Biochemist: How does a small helical protein hold a site that mixes exposed charges, loop backbone and hydrophobic patches? The target is a zinc ribbon domain-containing protein from a Candidatus Rokubacteria bacterium.

Target sequence: MSHRERRRILICPASGHAVNDPVGPFCGDHGARMFSDCPACGSEWSRTRDPRGEKGTDFCAQCGNPAPWLSRTELIQWLKACVQATDLEPAKRRELQEALDRIAELAPDDTKTAAGWDRLRAVAPRVWELAKPVINVLIGEGVRKMLRL

Starting binder: QSSSLSLAQLVALDFNMKRAKNYIQELERKIDDGDADEDDIELYEDNKKEFEKYKQRYEEAKKEYQ

In silico complex, binder last:
């Protein structure tokens, strides 16, 4: 690809679909302001192809920031992968995996989730830090109040 | 701080790589069943290239993390 080629590609934050040479900054399907750069690190957001068409990747390839279109279920699976990749003892990793599984089965504002989130924060603060940008998707308002977030 | 970033990078590459692999497998089934058109074959080849790119980046990042 030529360094001087100025093909403009924007990605809709609602669905991840990519638009080549868009007319304006808003998605025609969803009305959302589209983006090209990772909001966390500024790197150009990578694209991939899947059965539904060309889309942005689910995670920034440079810094790992999760895409805005990921569901709560997908974000919890991501946190489980982050726990698995830590250097925590296997028993602690299993404990957090089980806590996240229980959280995934409950509504975001179910107060039963508070203990599991508190445990994640205490045992794997590095993973907890990664969850902060998406805390509103992961944890309901009432539970966030209980956790003093 | 930088340890959290390295962890996020490894996990992101792994997820992006697995997504590409899953799509490759879906296209392989379609090709094997005789249901793939020229667009499907092009997408298959593109995703194989993306998978190898992510795999190489993942292996490089894993060395840095350790």
């Amino acid at each position: 690809m030529s360094h001087r080629e100025r093909r403009r590609i924007l990605i809709c934050p609602a669905s991840g679909h990519a638009v080549n040479d868009p007319v304006g900054p808003f998605c025609g399907d969803h009305g959302a302001r589209m983006f090209s750069d990772c909001p966390a690190c500024g790197s150009e957001w990578s694209r991939t192809r899947d059965p539904r068409g060309e889309k942005g990747t689910d995670f920034c390839a440079q810094c790992g920031n999760p895409a805005p279109w990921l569901s709560r279920t997908e974000l919890i699976q991501w946190l489980k992968a982050c726990v698995q990749a830590t250097d925590l003892e296997p028993a602690k990793r299993r404990e957090l995996q089980e806590a996240l599984d229980r959280i995934a089965e409950l509504a975001p504002d179910d107060t039963k989730t508070a203990a599991g989130w508190d445990r994640l924060r205490a045992v794997a603060p590095r993973v907890w830090e990664l969850a902060k940008p998406v805390i509103n998707v992961l944890i309901g308002e009432g539970v966030r109040k209980m956790l003093r977030l | 701080q930088s340890s959290s970033l390295s962890l996020a990078q490894l996990v992101a590459l792994d997820f992006n790589m697995k997504r590409a692999k899953n799509y490759i497998q879906e296209l392989e089934r379609k090709i094997d069943d005789g249901d793939a058109d020229e667009d499907d074959i092009e997408l298959y080849e593109d995703n194989k290239k993306e998978f190898e790119k992510y795999k190489q980046r993942y292996e490089e990042a894993k060395k840095e993390y350790q």

Structural biologist: The binder's first helix runs along the target's helices and loops, while its second meets a strand. All structures and outcomes here are computed, and none is confirmed by experiment.

Biochemist: The binder's Tyr23 rests against the target's Arg49, Asp50 and Pro51. Does leucine in its place hurt binding?

Structural biologist: No, it is predicted to help, and this becomes the reference. Leucine keeps only Asp50, but the binder's Glu26 gains a salt bridge to the target's Arg52. The smaller side chain may let the helix settle differently.

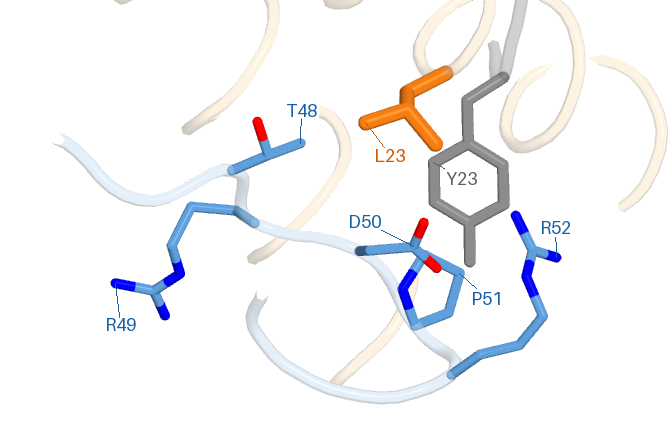
Leucine in place of Tyr23 near the target's Arg49, Asp50 and Pro51, with the old side chain gray, the new one orange and target residues blue. Throughout, dashed lines are the polar contacts of just the one model drawn; the text follows the consensus of the predictions, so the two can differ.

Biochemist: Would aspartate in place of Asn16, which touches the target's Thr57, tighten or loosen the grip?

Structural biologist: Loosen it greatly, by prediction, so the reference stays. No reliable bound arrangement emerges. Aspartate lacks the amide's hydrogen-bond donor, and its charge may be costly to bury.

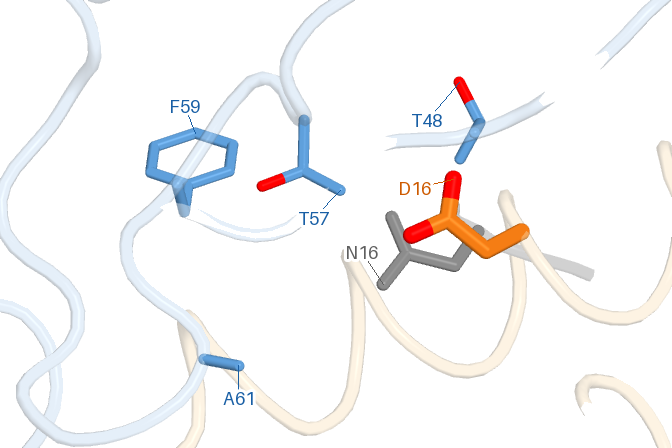
Aspartate in place of Asn16, with the target's Thr57 and Phe59.

Biochemist: Take glutamine in place of Lys21, tyrosine in place of Leu27 and phenylalanine in place of Tyr54. Lys21 has no lasting contact, Leu27 grazes the target's Pro51, and Tyr54 its Ser46 and Thr57. What happens to the complex's strength?

Structural biologist: It rises in the prediction, and all three are kept. Phe54 nestles against the target's Ser46, Thr57 and Ala61, while Tyr27 meets Pro51 and hydrogen-bonds to the Arg49 backbone. Gln21 stays clear. Either ring could be responsible.

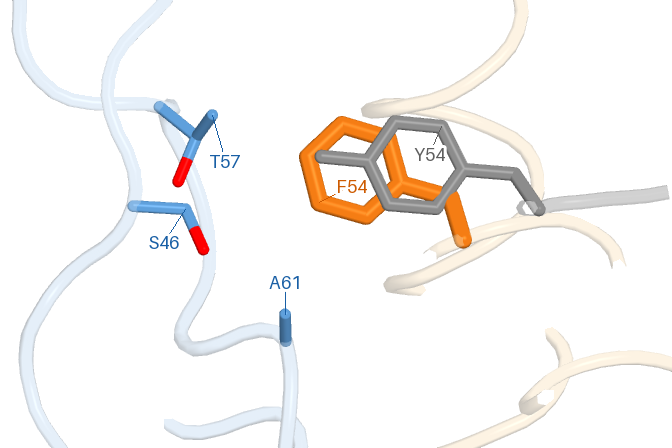
Phenylalanine in place of Tyr54, with the target's Ser46, Thr57 and Ala61.

Biochemist: Asn16 now touches the target's Thr57 and hydrogen-bonds to its Phe59 backbone. Does tyrosine there hurt binding?

Structural biologist: Yes, badly, according to the model, and it is dropped. Tyrosine hydrogen-bonds to the target's Thr57, Asp58 and Phe59, but neighbouring binder residues lose Gly64, Ala61 and Trp78. Its bulk probably pushes the helix away.

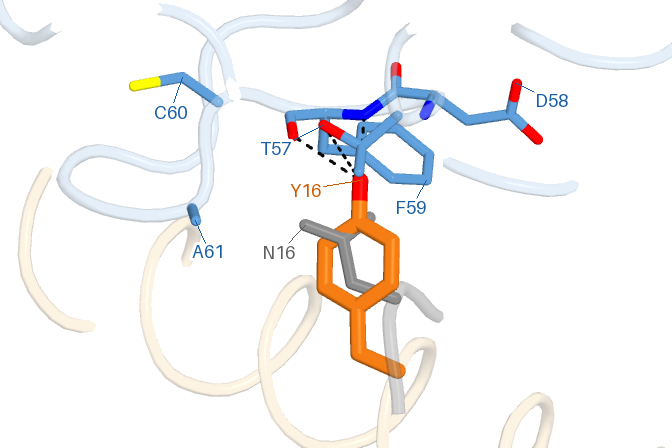
Tyrosine in place of Asn16, with the target's Thr57, Asp58 and Phe59.

Biochemist: Leu43 leans on the target's Arg49. Would alanine tighten or loosen the hold?

Structural biologist: The prediction is tighter, giving a new reference. Alanine still touches Arg49, and the binder's Arg19 and Tyr27 each lose a hydrogen bond, so the contacts don't explain the gain.

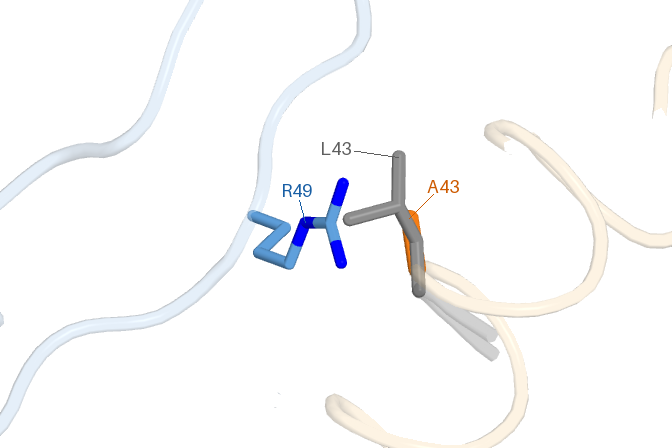
Alanine in place of Leu43, with the target's Arg49.

Biochemist: Asp46 pairs with the target's Arg49, Phe54 covers its Ser46, Thr57 and Ala61, and Tyr65 hydrogen-bonds to its Ala85 backbone. What do asparagine in place of Asp46 and leucines at the other two do to the complex?

Structural biologist: They are predicted to weaken it sharply, and none is kept. The salt bridge disappears and neither leucine holds a contact. Any of these losses could matter.

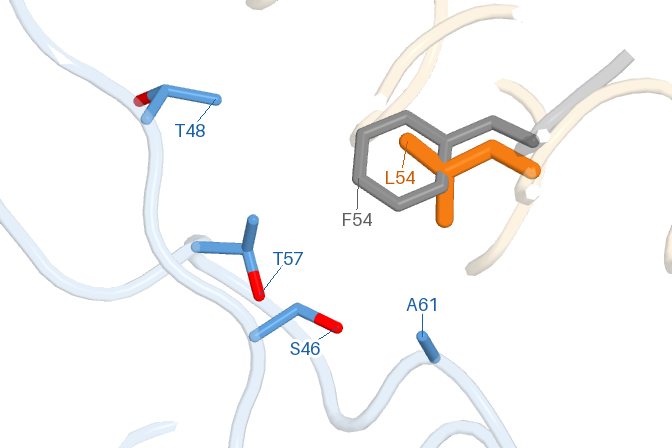
Leucine in place of Phe54, with the target's Ser46, Thr57 and Ala61.

Biochemist: Consider lysine in place of Ser3, arginine in place of Phe15 and glutamate in place of Asp46. Ser3 brushes the target's Arg126, Phe15 sits against its Phe59, Trp78 and Ala81, and Asp46 pairs with Arg49. Does this hurt?

Structural biologist: No, predicted binding is essentially unchanged, and the reference stands. Arg15 keeps only Phe59, and Glu46 preserves the salt bridge. Lys3 pairs with the target's Asp87 but approaches its positive Arg126. Gains and losses may cancel.

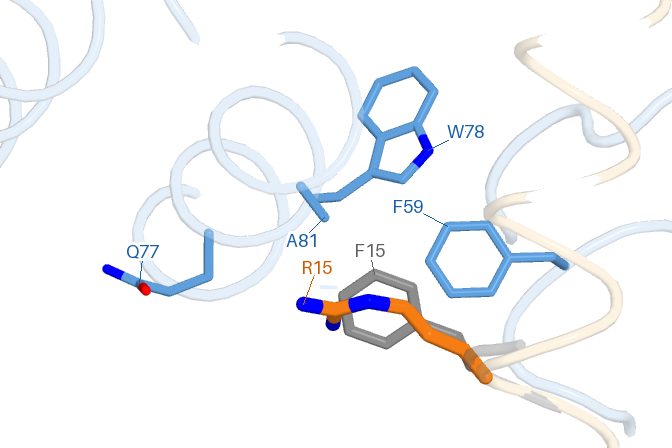
Arginine in place of Phe15, with the target's Phe59, Trp78 and Ala81.

Biochemist: Ala12 touches the target's Phe59 and Gly64, and Glu42 forms a salt bridge with its Arg49. Would glycine in place of Ala12, with aspartate in place of Glu42, tighten or loosen the grip?

Structural biologist: Tighten it, the model says, and both carry forward. Gly12 only skims Phe59, and Asp42 hardly reaches Arg49. Losing a methyl might allow a closer approach, but the contacts offer no clear explanation.

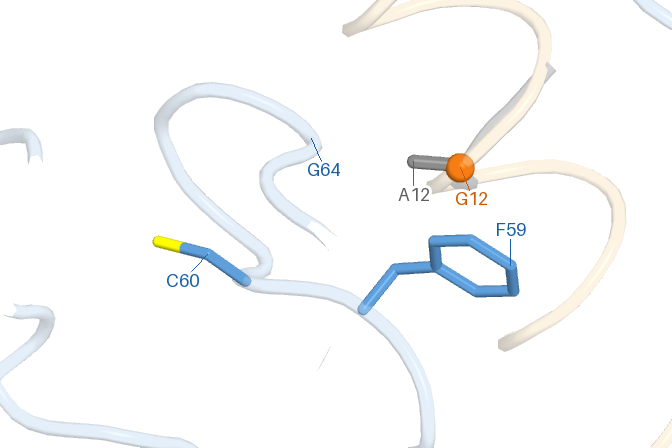
Glycine in place of Ala12, with the target's Phe59 and Gly64.

Biochemist: Glu50 grazes the target's Ser46, Arg47 and Thr48, and Arg57 hydrogen-bonds to its Ala61 backbone. What do leucine in place of Glu50 and serine in place of Arg57 do to the complex's strength?

Structural biologist: Nothing notable is predicted, so neither is adopted. Leu50 settles on Thr48 while Ser57 loses touch with the target, perhaps an even trade.

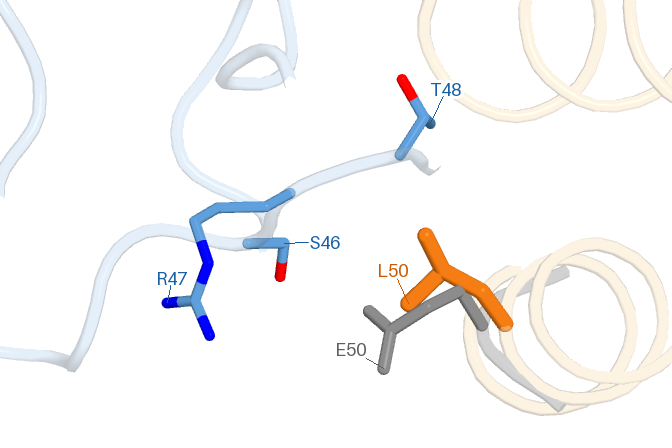
Leucine in place of Glu50, with the target's Ser46, Arg47 and Thr48.

Biochemist: Gln9 touches the target's Cys63 and hydrogen-bonds to its Gln62 backbone, as Asn16 does to the Phe59 backbone. Does glutamate in place of Gln9, with serine in place of Asn16, hurt binding?

Structural biologist: Yes, computed binding falls steeply, and the reference remains. Both hydrogen bonds vanish, as does the salt bridge from the binder's Arg19 to the target's Asp58. The amides probably position the helix, though their roles aren't separated here.

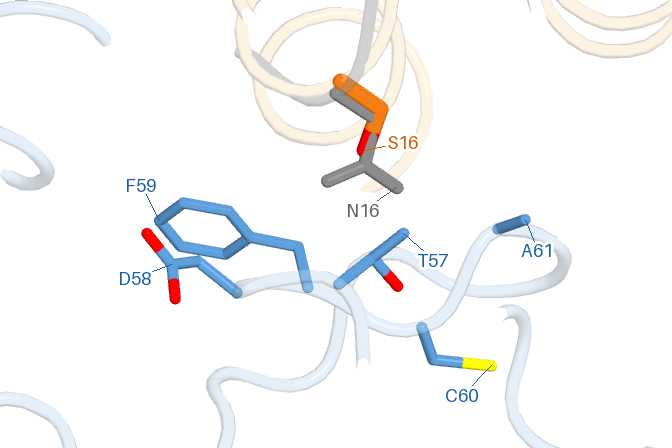
Serine in place of Asn16, with the target's Thr57, Asp58 and Phe59.

Biochemist: Ala43 touches the target's Arg49, and Phe54 its Ser46, Thr57 and Ala61. Would phenylalanine in place of Ala43, with leucine in place of Phe54, tighten or loosen the hold?

Structural biologist: A much looser hold is predicted, and both are discarded. Phe43 still meets Arg49, but Leu54 merely brushes Ala61. Both variants with Leu54 fare badly, suggesting the ring matters, though neither isolates it.

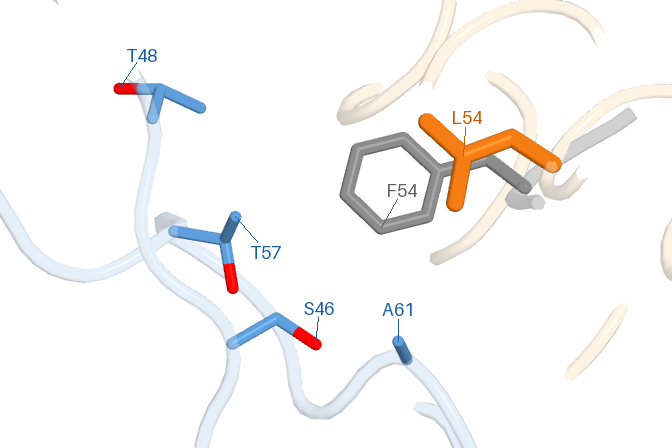
Leucine in place of Phe54, with the target's Ser46, Thr57 and Ala61.

Biochemist: Ala8 lies against the target's Leu130, and Leu13 against its Ala61. What do aspartate in place of Ala8 and valine in place of Leu13 do to the complex?

Structural biologist: They weaken it greatly in the model, so the reference stays. Asp8 puts a charge against Leu130, and Val13 scarcely reaches Ala61. Either could unseat the helix, where Arg19 again loses the target's Asp58.

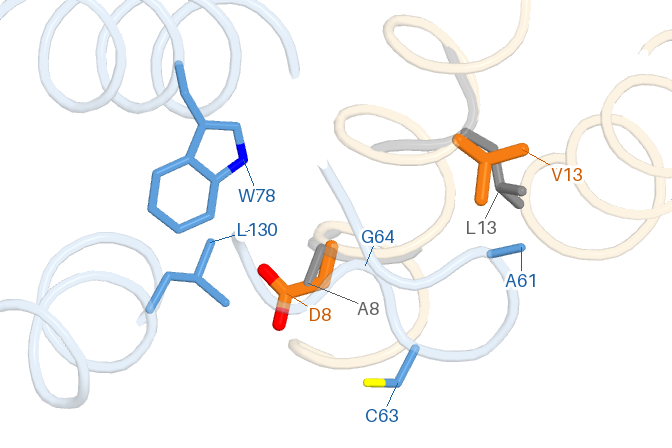
Aspartate in place of Ala8 and valine in place of Leu13, with the target's Ala61 and Leu130.

Biochemist: Take glutamate in place of Leu5, isoleucine in place of Leu7 and glutamine in place of Ala8. Leu5 touches the target's Cys63, Leu7 its Ala85 and Leu130, and Ala8 also Leu130. Do these hurt binding?

Structural biologist: No, they are predicted to help, and this becomes the reference. Ile7 fits against the target's Cys82, Ala85 and Thr86, Gln8 spans Gly64 and Leu130, and Glu5 only skims Cys63. Broader packing may explain it, but no single mutation can take credit.

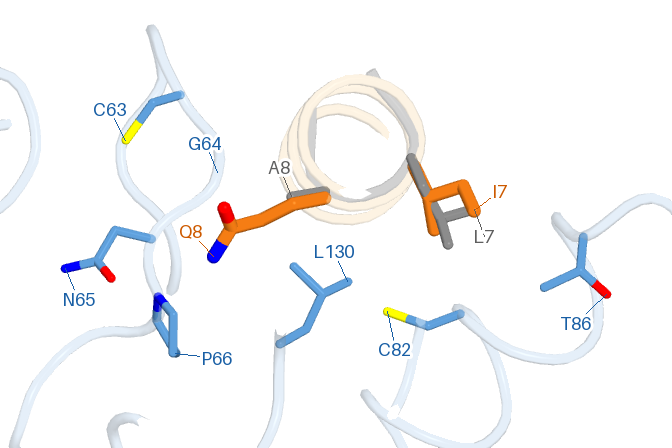
Isoleucine in place of Leu7 and glutamine in place of Ala8, with the target's Gly64, Cys82, Thr86 and Leu130.

Biochemist: Asp42 grazes the target's Arg49, and Ala43 rests on it. Would glutamate in place of Asp42, with glutamine in place of Ala43, tighten or loosen the grip?

Structural biologist: Neither, likely; the prediction hardly moves, and the reference stands. Glu42 makes no lasting contact and Gln43 still meets Arg49, so this edge seems to have room for longer polar side chains.

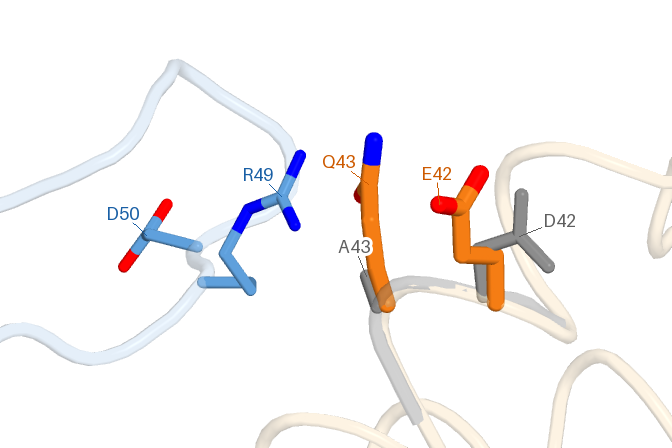
Glutamine in place of Ala43 and glutamate in place of Asp42, with the target's Arg49 and Asp50.

Biochemist: Val11 contacts the target's Ala81 and Cys82, and Glu26 its Pro51. What do leucine in place of Val11 and proline in place of Glu26 do to the complex's strength?

Structural biologist: Predicted strength drops sharply, and neither is kept. Leu11 retains both contacts, while Pro26 loses Pro51. Proline may distort the helix, or leucine may crowd it, as the binder's Ile7 slips off the target's Thr86.

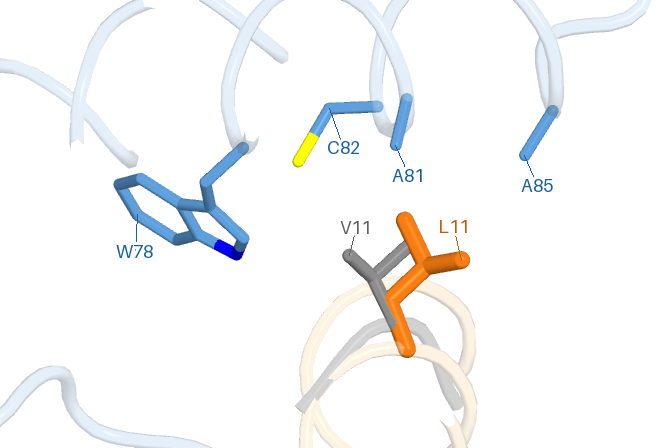
Leucine in place of Val11, with the target's Ala81 and Cys82.

Biochemist: Leu13 touches the target's Ala61, while Arg19 pairs with its Asp58 and hydrogen-bonds to its Gly56 backbone. Does serine in place of Leu13, with glutamate in place of Arg19, hurt binding?

Structural biologist: Yes, severely in the prediction, so both are left behind. Ser13 loses contact, and Glu19 pairs with the target's Lys55 instead. That bridge apparently cannot replace what the two old residues supply.

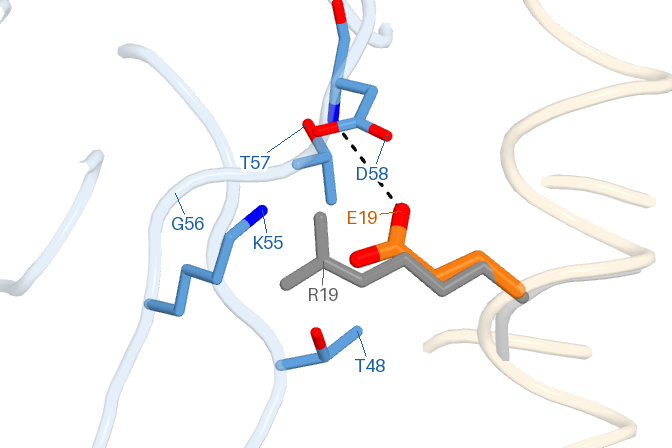
Glutamate in place of Arg19, with the target's Lys55, Gly56 and Asp58.

Biochemist: Which design comes out best overall?

Structural biologist: The reference that gains Glu5, Ile7 and Gln8. It also carries Gly12, Gln21, Leu23, Tyr27, Asp42, Ala43 and Phe54. Its interface is confidently modelled, and its predicted binding is far better than the starting binder's.

Final binder: QSSSESIQQLVGLDFNMKRAQNLIQEYERKIDDGDADEDDIDAYEDNKKEFEKFKQRYEEAKKEYQ

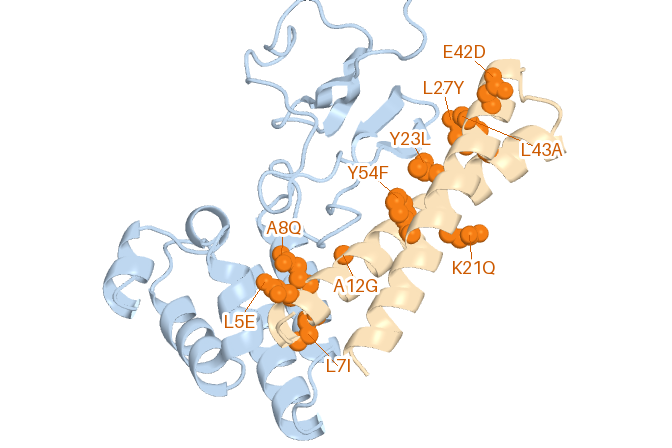
The final complex, with the target pale blue, the binder pale orange and side chains that differ from the start as orange spheres.

Biochemist: So what does this target want from a binder?

Structural biologist: The predictions most clearly favor asparagine at binder position 16, a compact amide that hydrogen-bonds to the target's Phe59 backbone. In isolated mutations, leucine also beats tyrosine at 23, and alanine beats leucine at 43.

Grouped mutations give softer evidence. They favor an amide at 9 for the target's Gln62 backbone, arginine at 19 for its Asp58, and an acid at 46 for its Arg49. For packing, they favor isoleucine at 7 and valine at 11 against the target's helix around Cys82, glutamine at 8 beside its Leu130, glycine at 12, and leucine at 13 and phenylalanine at 54 around its Ala61.

They argue against aspartate or tyrosine at 16 and, less firmly, against serine there, aspartate at 8, shorter side chains at 13, charge reversal at 19, proline at 26 and leucine at 54.